Our target was the bacterial molybdopterin synthase sulfur carrier subunit: MDVLYFAWVRERIGLPKERIETTAATVAELVEELKAREERYEAAFADLSALRVAVDQELTDFDAPLAGVREVAFFPPMTGG

We started from this antibody Fv: VH: QVQLQESGPGLVKPSETLSLTCTVSGFSIDDGFDHWVRQAPGKGLEWLGVILNEKYPFYNTPFTSRLTISVDTSKNQFSLKLSSVTAADTAVYYCARGGDDDDTHWGQGTLVTVSS VL: EIVLTQSPDFQSVTPKEKVTITCRASQSVDIDLHWYQQKPDQSPKLLIKHATTLASGIPSRFSGSGSGTDFTLTINSLEAEDAATYYCQQSYPGLTTFGQGTKLEIK

Predicted complex (target, then binder):
């Protein structure tokens, strides 16, 4: 699946997106896989309350299932409007 | 220095489509959260929707069937189209930009009147 | 949908007084509650983000408190320039909403 990063999440990860092969069943499990990679991922995902997630372009929570999902996007809360 | 400016027709007939453009200067809109908010005369603020990076629009529930937000990165603009308008859609329309935690930027607003 | 209810709708206040405005959410929004100021014929301006954090360039007489469902905006010593309408906004997960507004006027 594709994983996309926006705003300060992108800056902290250092990539706008990446292709990931995963067996994670939920977004939360995928986040734990990402955090295990490197310190920059651990830092970006340290506080999930500071993050939002969309699965195949639908806003959801971190319990969302990943079966059949093509993309997951992570971004900060949508302040500013 | 970041600036946003709304533009479009100030008068729209009922059942037609309201179309507005926000022109952005001082940053690229291919990154960040670009919002539309409206305010009916004498009323409060109503969030309409947001677009993340030309690809990810999210719309307020009452508007999901009528609202489209789009981006033209070559012109550094994002746009609003609201279909099937009625007098209830008469409002001042604001574009706004958020992204990183500290700064929000708003356009000056443009009044759109829906009238026969 | 999360409904934000502000109190009061309107308040007439004297300069130098302490002013308190409340915002109640229909369900928990954790700390994802923000405050905006809007003066007549102007765009909204962010005052407080994430319940308690002053936005850049905002005077220290403004403060915010609360978490969950009950939030407060405080103006510790009112200035004449603070005559405005104040809105709370939530961004806790999903779509955002605004409160109905609180108008402050100077006596």
């Amino acid at each position: 699946m594709d994983v996309l990063y926006f705003a300060w999440v992108r800056e902290r990860i250092g990539l706008p997106k990446e292709r990931i092969e995963t067996t994670a069943a939920t977004v939360a499990e995928l986040v734990e896989e990402l955090k295990a990679r490197e310190e920059r991922y651990e830092a970006a995902f340290a506080d999930l309350s500071a993050l939002r997630v969309a699965v195949d372009q639908e806003l959801t929570d971190f319990d969302a299932p990943l079966a059949g999902v093509r993309e997951v996007a992570f971004f900060p809360p949508m302040t500013g409007g | 220095q970041v600036q946003l400016q709304e533009s479009g027709p100030g008068l729209v007939k009922p059942s037609e489509t309201l179309s507005l453009t926000c022109t952005v200067s001082g940053f690229s809109i291919d990154d960040g959260f670009d919002h539309w908010v409206r305010q009916a005369p004498g009323k409060g603020l109503e969030w309409l929707g947001v677009i993340l990076n030309e690809k990810y629009p999210f719309y307020n529930t009452p508007f999901t069937s009528r609202l489209t937000i789009s981006v033209d990165t070559s012109k550094n603009q994002f746009s609003l189209k609201l279909s099937s308008v009625t007098a209830a859609d008469t409002a001042v329309y604001y574009c706004a930009r958020g992204g990183d935690d500290d700064d929000t930027h708003w356009g000056q607003g443009t009044l759109v009147t829906v009238s026969s | 949908e999360i409904v934000l209810t502000q109190s009061p709708d309107f308040q007439s206040v004297t300069p130098k007084e302490k002013v308190t405005i409340t915002c109640r959410a229909s369900q928990s929004v954790d700390i994802d509650l923000h405050w905006y100021q809007q003066k007549p014929d102007q765009s909204p301006k962010l005052l407080i983000k994430h319940a308690t954090t002053l936005a850049s360039g905002i005077p220290s007489r403004f403060s915010g408190s609360g978490s969950g469902t009950d939030f407060t905006l405080t103006i510790n010593s009112l200035e004449a320039e603070d005559a405005a309408t104040y809105y709370c906004q939530q961004s806790y997960p999903g779509l955002t909403t605004f409160g109905q507004g609180t108008k402050l006027e100077i006596k």

The site had two parts. On the target's strands, Phe6, Ala54 and Phe75 met heavy CDR2, while Arg52 faced the light chain. The target's tail, Pro76 through Gly81, reached between the two chains as far as the framework.

Binder residues are marked heavy or light and numbered sequentially along each chain; all other numbered residues belong to the target. Every structure and binding effect here was computed, and none was measured.

We began with light D32Y, in CDR1, a variant predicted to gain affinity for the target. The aspartate had formed a salt bridge with Arg52. The tyrosine instead hydrogen-bonded to the Ser49 backbone and lay against Pro77, while light Tyr92 picked up packing with Arg52. Aromatic rings sit well on proline, which may have helped repay the lost charge pair. This became the working design, our best so far and the base for further mutations.

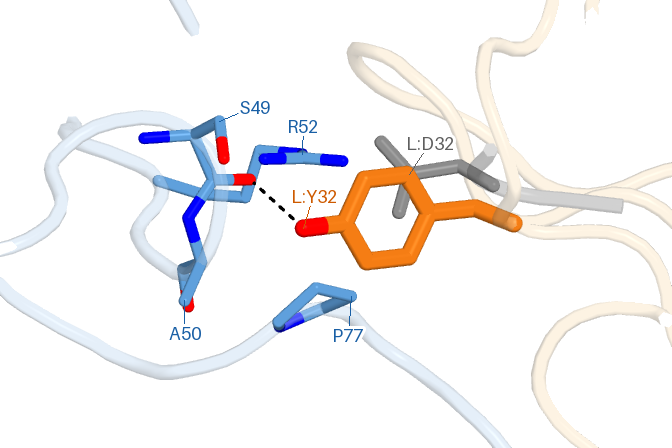
Light D32Y is shown with the old side chain gray, the new one orange, and target Ser49, Ala50, Arg52 and Pro77 blue. The close-ups each come from a single predicted structure, whose polar contacts are dashed; some don't hold up in repeat predictions, and the text doesn't count them.

Then came heavy D34W and heavy G99D: predicted binding went up relative to the working design. Heavy position 34, in CDR1, had no lasting target contact with either side chain. In CDR3, the new aspartate rested against Pro76, where glycine had made no stable contact, and heavy Phe33 reached Phe6. The tryptophan might have helped indirectly by supporting its loop, but the two contributions could not be separated. Both mutations were kept.

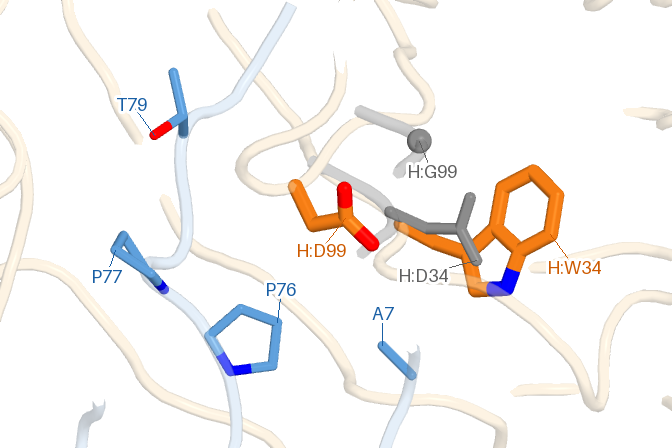
Heavy G99D and D34W appear with target Ala7, Pro76, Pro77 and Thr79, the old binder overlaid on the new pose.

Against the working design, the light T96N variant won on predicted affinity. This CDR3 threonine had only grazed Met78, whereas asparagine hydrogen-bonded to its backbone. Heavy Asp99 also gained a main-chain bond with Thr79. An extended tail exposes its peptide groups, and the longer amide side chain plausibly reached one that threonine could not. The mutation was carried forward.

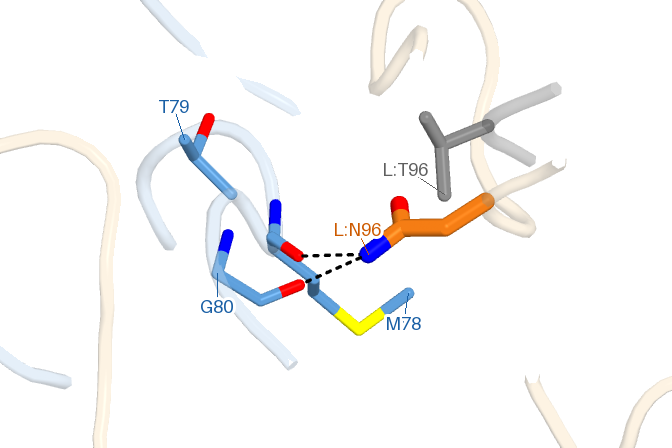
Light T96N is shown beside target Met78, Thr79 and Gly80.

Modelled binding after heavy F33I and heavy N53W was weaker. In CDR1, isoleucine preserved the phenylalanine's contacts with Pro76 and Met78 but gave up Phe6 and Ala7. In CDR2, tryptophan touched only Phe6, as asparagine had. Reduced reach at one position or unhelpful bulk at the other could have been responsible, and neither mutation was kept.

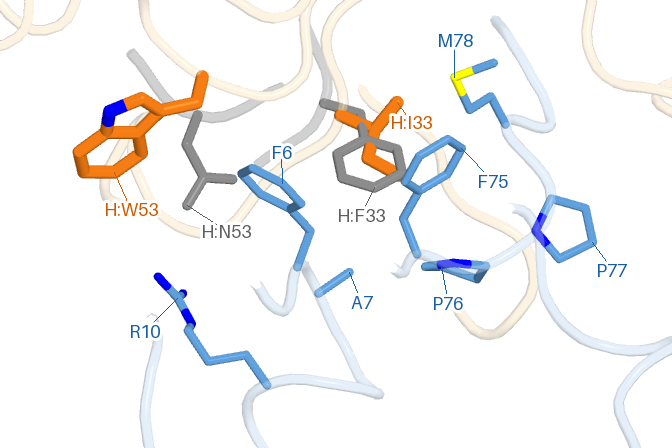
Heavy F33I and N53W are shown with target residues including Phe6, Ala7, Pro76 and Met78.

With heavy L52I and heavy D100T, computed affinity for the target decreased. The CDR2 isoleucine met the same Phe6, Phe75 and Met78 as leucine. The visible change was in CDR3, where aspartate had hydrogen-bonded to Thr79 and, through its backbone, to Pro77; threonine lay against Trp8 and Pro76 instead. A looser hold on the tail was one possible cause, though the isoleucine's branching could also have mattered. The working design stood.

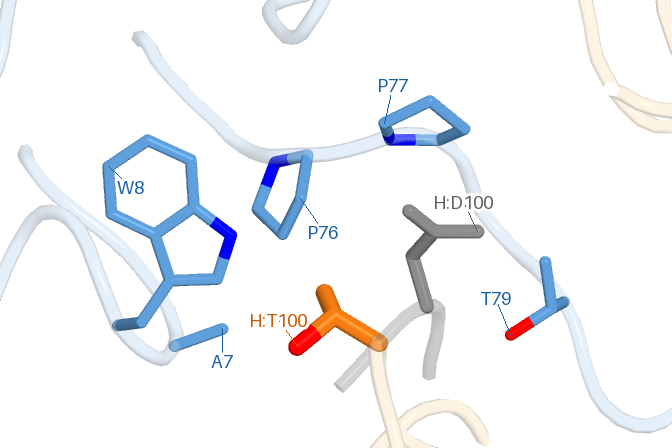
Heavy D100T appears with target Ala7, Trp8, Pro76, Pro77 and Thr79.

The variant with heavy F58Y and light Y92W was predicted to keep roughly the affinity of the working design. In heavy CDR2, tyrosine added a hydrogen bond to the Gln57 backbone but lost packing with Ala54 and Phe75, perhaps an even trade. In light CDR3, tryptophan held Arg52 just as tyrosine had, by packing and a main-chain bond. Neither was adopted.

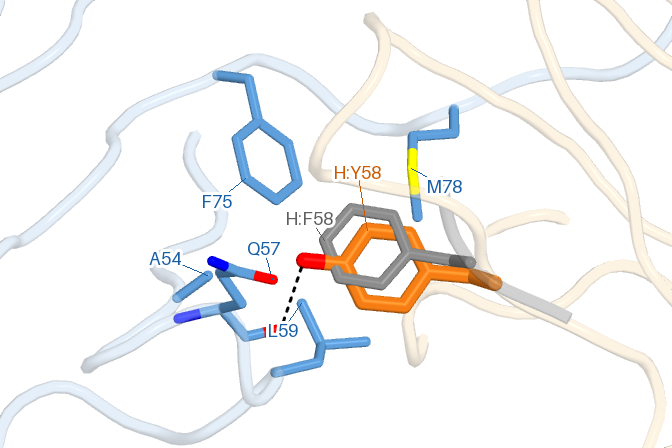
Heavy F58Y is shown with target Ala54, Gln57, Leu59, Phe75 and Met78.

Next were heavy D30E and light Y92D: predicted binding stayed about flat. Either acid in heavy CDR1 merely brushed Arg10. Light Asp92 replaced the tyrosine's contacts with a salt bridge to Arg52, and light Pro93 took over the main-chain bond. Arginine can pair with a ring or a carboxylate, and apparently either served here. The working design was unchanged.

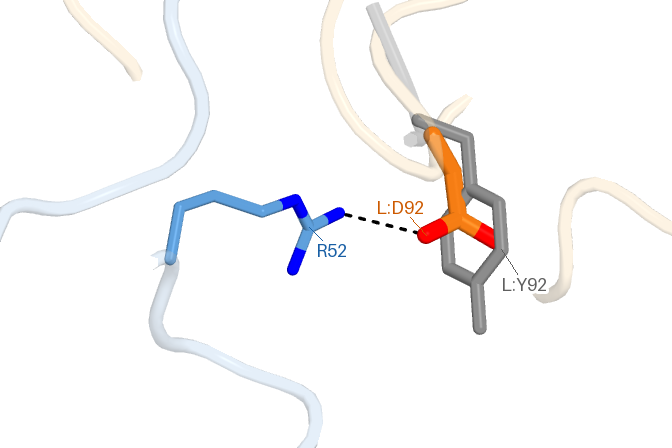
Light Y92D is shown beside target Arg52.

Against the working design, the heavy G98Q variant lost on computed affinity. This CDR3 glycine had scarcely met the tail, while glutamine hydrogen-bonded to the backbones of Pro77, Thr79 and Gly80. However, heavy Asp99 lost its main-chain bond with Thr79, and heavy Tyr56 lost its Leu4 contact and its bond to Gln57. Filling the space may have disturbed the wider fit, so the added bonds brought no net benefit. Glycine stayed.

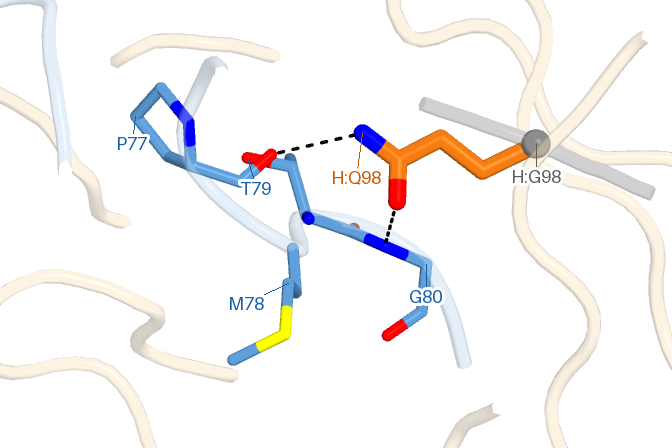
Heavy G98Q appears with target Pro77, Met78, Thr79 and Gly80.

Predicted binding after light S91L and light Y92F, both in CDR3, was far weaker. Leucine still touched Thr79 but could not supply the serine's hydrogen bond. Phenylalanine stayed against Arg52 without the main-chain bond, and Gly81 lost contact with heavy His35, heavy Val37 and heavy Trp47. This suggested a displaced tail, although neither mutation was tested alone. Both were dropped.

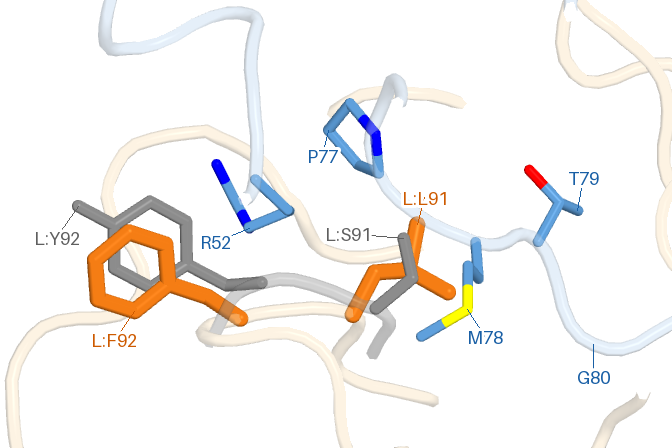
Light S91L and Y92F are shown with target Arg52 and Pro77 through Gly80.

With heavy L52Y and heavy F58V, expected affinity for the target decreased sharply. The original CDR2 pair had covered a hydrophobic patch made of Phe6, Ala54, Leu59, Phe75 and Met78. The variant could not be placed reliably on the target, so its contacts were unknown. Enlarging one side chain while shrinking the other may have spoiled the match, but that was conjecture. The pair was set aside.

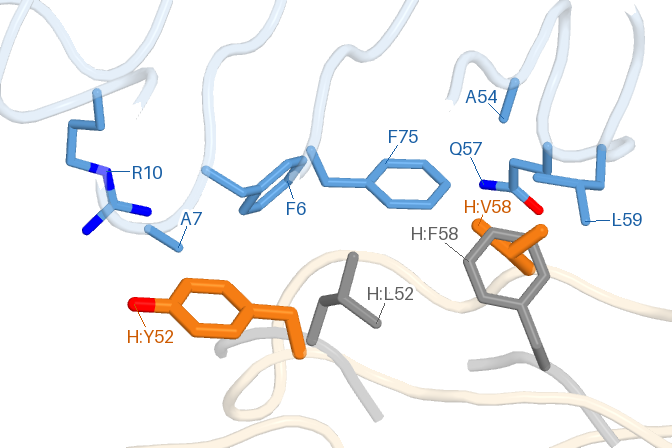
Heavy F58V and L52Y appear with target residues including Phe6, Ala54, Leu59 and Phe75.

The light N96V variant was predicted to lose a great deal of affinity. Valine leaned on Gly80 but had no polar side-chain group to bond with the Met78 backbone. Heavy Leu52 also lost Met78, and heavy Val37 and heavy Trp47 lost Gly81. Together with the earlier threonine, this suggested that the amide helped position the tail in a way short, branched side chains did not. Asparagine remained.

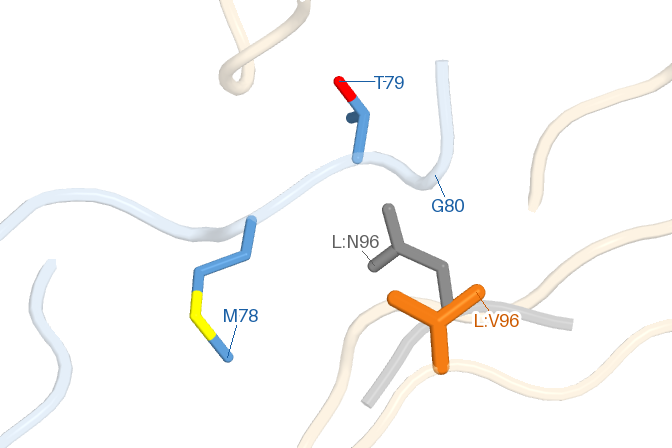
Light N96V is shown beside target Met78, Thr79 and Gly80.

Then came light S91R: modelled binding went far down from the working design. Arginine exchanged the serine's bond to Thr79 for bonds to the backbones of Met78 and Gly80. Meanwhile, heavy Asp100 came off Pro77 and heavy Phe33 came off Phe6. A long, charged side chain was probably costly to accommodate between the chains, even with hydrogen-bond partners available. It was not kept.

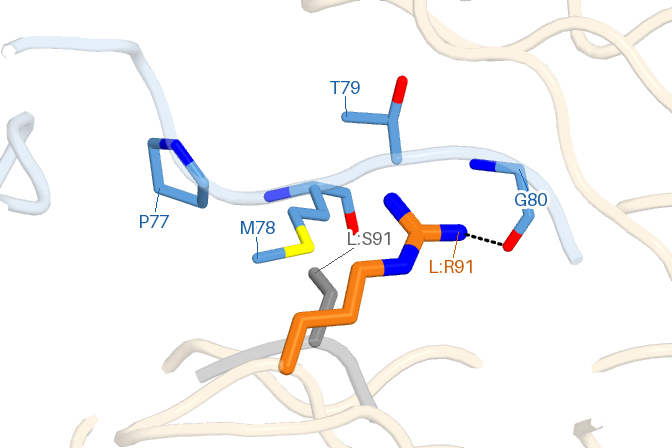
Light S91R appears with target Pro77, Met78, Thr79 and Gly80.

Against the working design, the variant with heavy N53S and heavy D102G won on predicted affinity. Serine kept the CDR2 contact with Phe6, and the CDR3 glycine just skimmed Thr79, where aspartate had made no lasting contact. Those local changes explained little. Elsewhere, heavy His35 bonded to the Thr79 backbone and heavy Asp100 to the Trp8 backbone, although other bonds were lost. Removing a charge from an acidic loop and adding flexibility may have let it resettle, but the credit belonged to the pair. Both joined the working design.

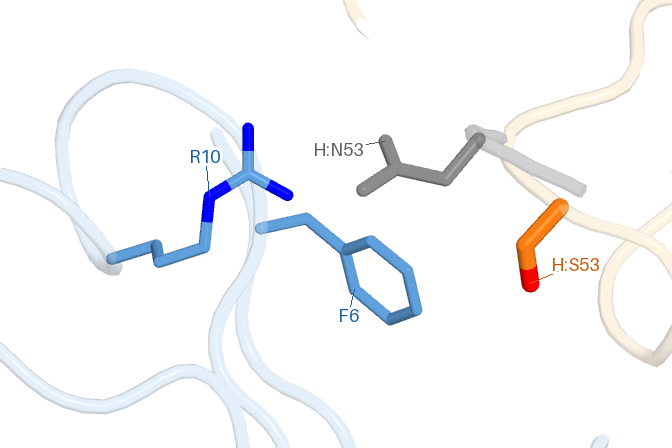
Heavy N53S is shown with target Phe6 and Arg10.

Computed binding after light L95I and light N96P was much weaker. In this stretch of CDR3, isoleucine nearly lost the leucine's contact with Leu59, and proline gave up the hydrogen bond to Met78. Light Tyr92 also let go of Arg52. Proline lacks a hydrogen-bond donor and restricts the backbone, so the pair may have reshaped the loop. Neither was retained.

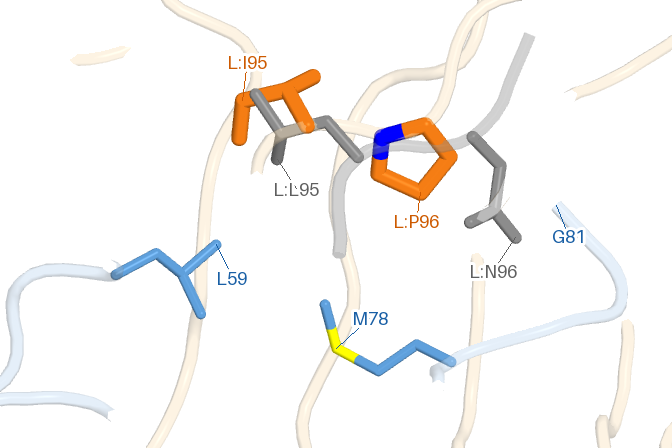
Light N96P and L95I appear with target Leu59, Met78 and Gly81.

With heavy Y56I and heavy D100M, predicted affinity decreased greatly. The CDR2 tyrosine had spread across Leu4, Phe6, Ala54, Gln57 and Ala73 while hydrogen-bonding to Glu71; isoleucine reached only Phe6 and Gln57. In CDR3, methionine touched Trp8 and Glu11 but lacked the aspartate's bond to the Trp8 backbone. Each mutation removed a polar anchor, and either could have contributed. The working design stood.

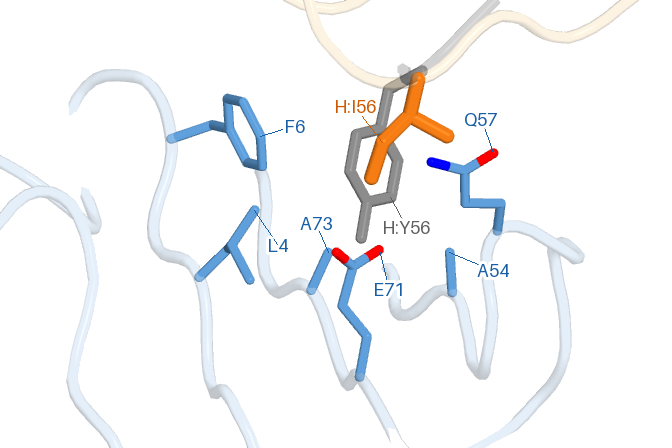
Heavy Y56I is shown with target Leu4, Phe6, Ala54, Gln57, Glu71 and Ala73.

The light S91Y variant was expected to lose affinity for the target. The ring lay along Pro77, Met78 and Thr79, but the serine's hydrogen bond disappeared, as did the bond from light Asn96 to Met78. The loss was milder than with arginine, so bulk alone did not set the penalty. Still, every replacement here was larger than serine and lacked its bond to Thr79, suggesting that a small hydroxyl side chain fitted best. Serine stayed.

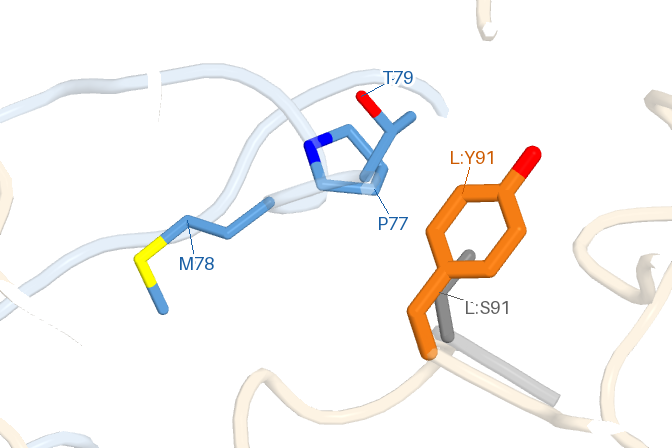
Light S91Y appears beside target Pro77, Met78 and Thr79.

Next was light G94V: predicted binding went steeply down. This CDR3 glycine had made only glancing contact with Leu59 and Met78, whereas valine packed against Arg52 and Leu59. The contacts did not explain the loss. Perhaps the loop needed a backbone shape that glycine adopts easily and valine resists. The mutation was not kept.

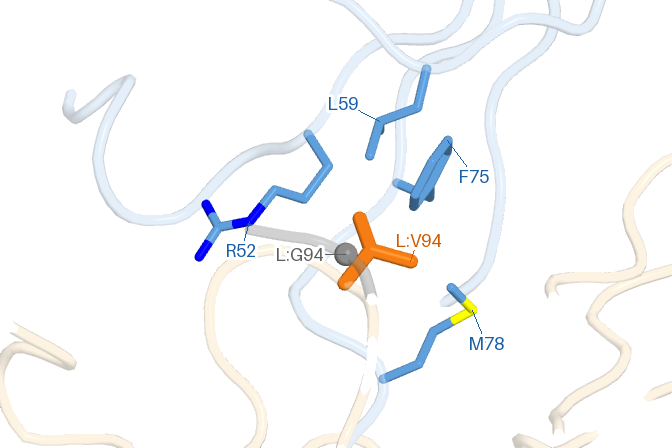
Light G94V is shown with target Arg52, Leu59, Phe75 and Met78.

The best design overall carried light D32Y and T96N with heavy D34W, N53S, G99D and D102G. Its predicted binding was far better than that of the starting design, and its interface was modelled with confidence.

Its sequence was: VH: QVQLQESGPGLVKPSETLSLTCTVSGFSIDDGFWHWVRQAPGKGLEWLGVILSEKYPFYNTPFTSRLTISVDTSKNQFSLKLSSVTAADTAVYYCARGDDDGDTHWGQGTLVTVSS VL: EIVLTQSPDFQSVTPKEKVTITCRASQSVDIYLHWYQQKPDQSPKLLIKHATTLASGIPSRFSGSGSGTDFTLTINSLEAEDAATYYCQQSYPGLNTFGQGTKLEIK

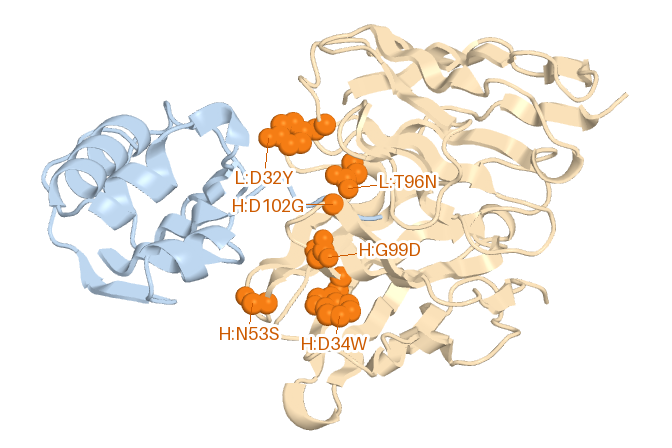
The whole final complex is shown with the target pale blue, the binder pale orange, and side chains that differ from the start as orange spheres.

So what did this target want from a binder? On the strand face, the predictions favored broad hydrophobic cover from heavy Leu52, heavy Tyr56 and an aromatic ring at heavy position 58, with heavy Tyr56 and heavy Lys55 also engaging Glu71. At the start of the tail, they favored rings against the prolines: heavy Phe33 on Pro76 and light Tyr32 on Pro77. Farther along, they favored compact polar partners, especially light Asn96 for the Met78 backbone and light Ser91 for Thr79, with Gly81 seated against the framework. Heavy Asp100 appeared useful as a polar anchor, while light position 92 tolerated tyrosine, tryptophan or aspartate opposite Arg52.

Several of those preferences rested on paired mutations and were less certain. The clearest things to avoid, by these predictions, were enlarging light Ser91, removing the amide of light Asn96, and adding bulk at heavy Gly98 or light Gly94, even when the new side chain made more contacts.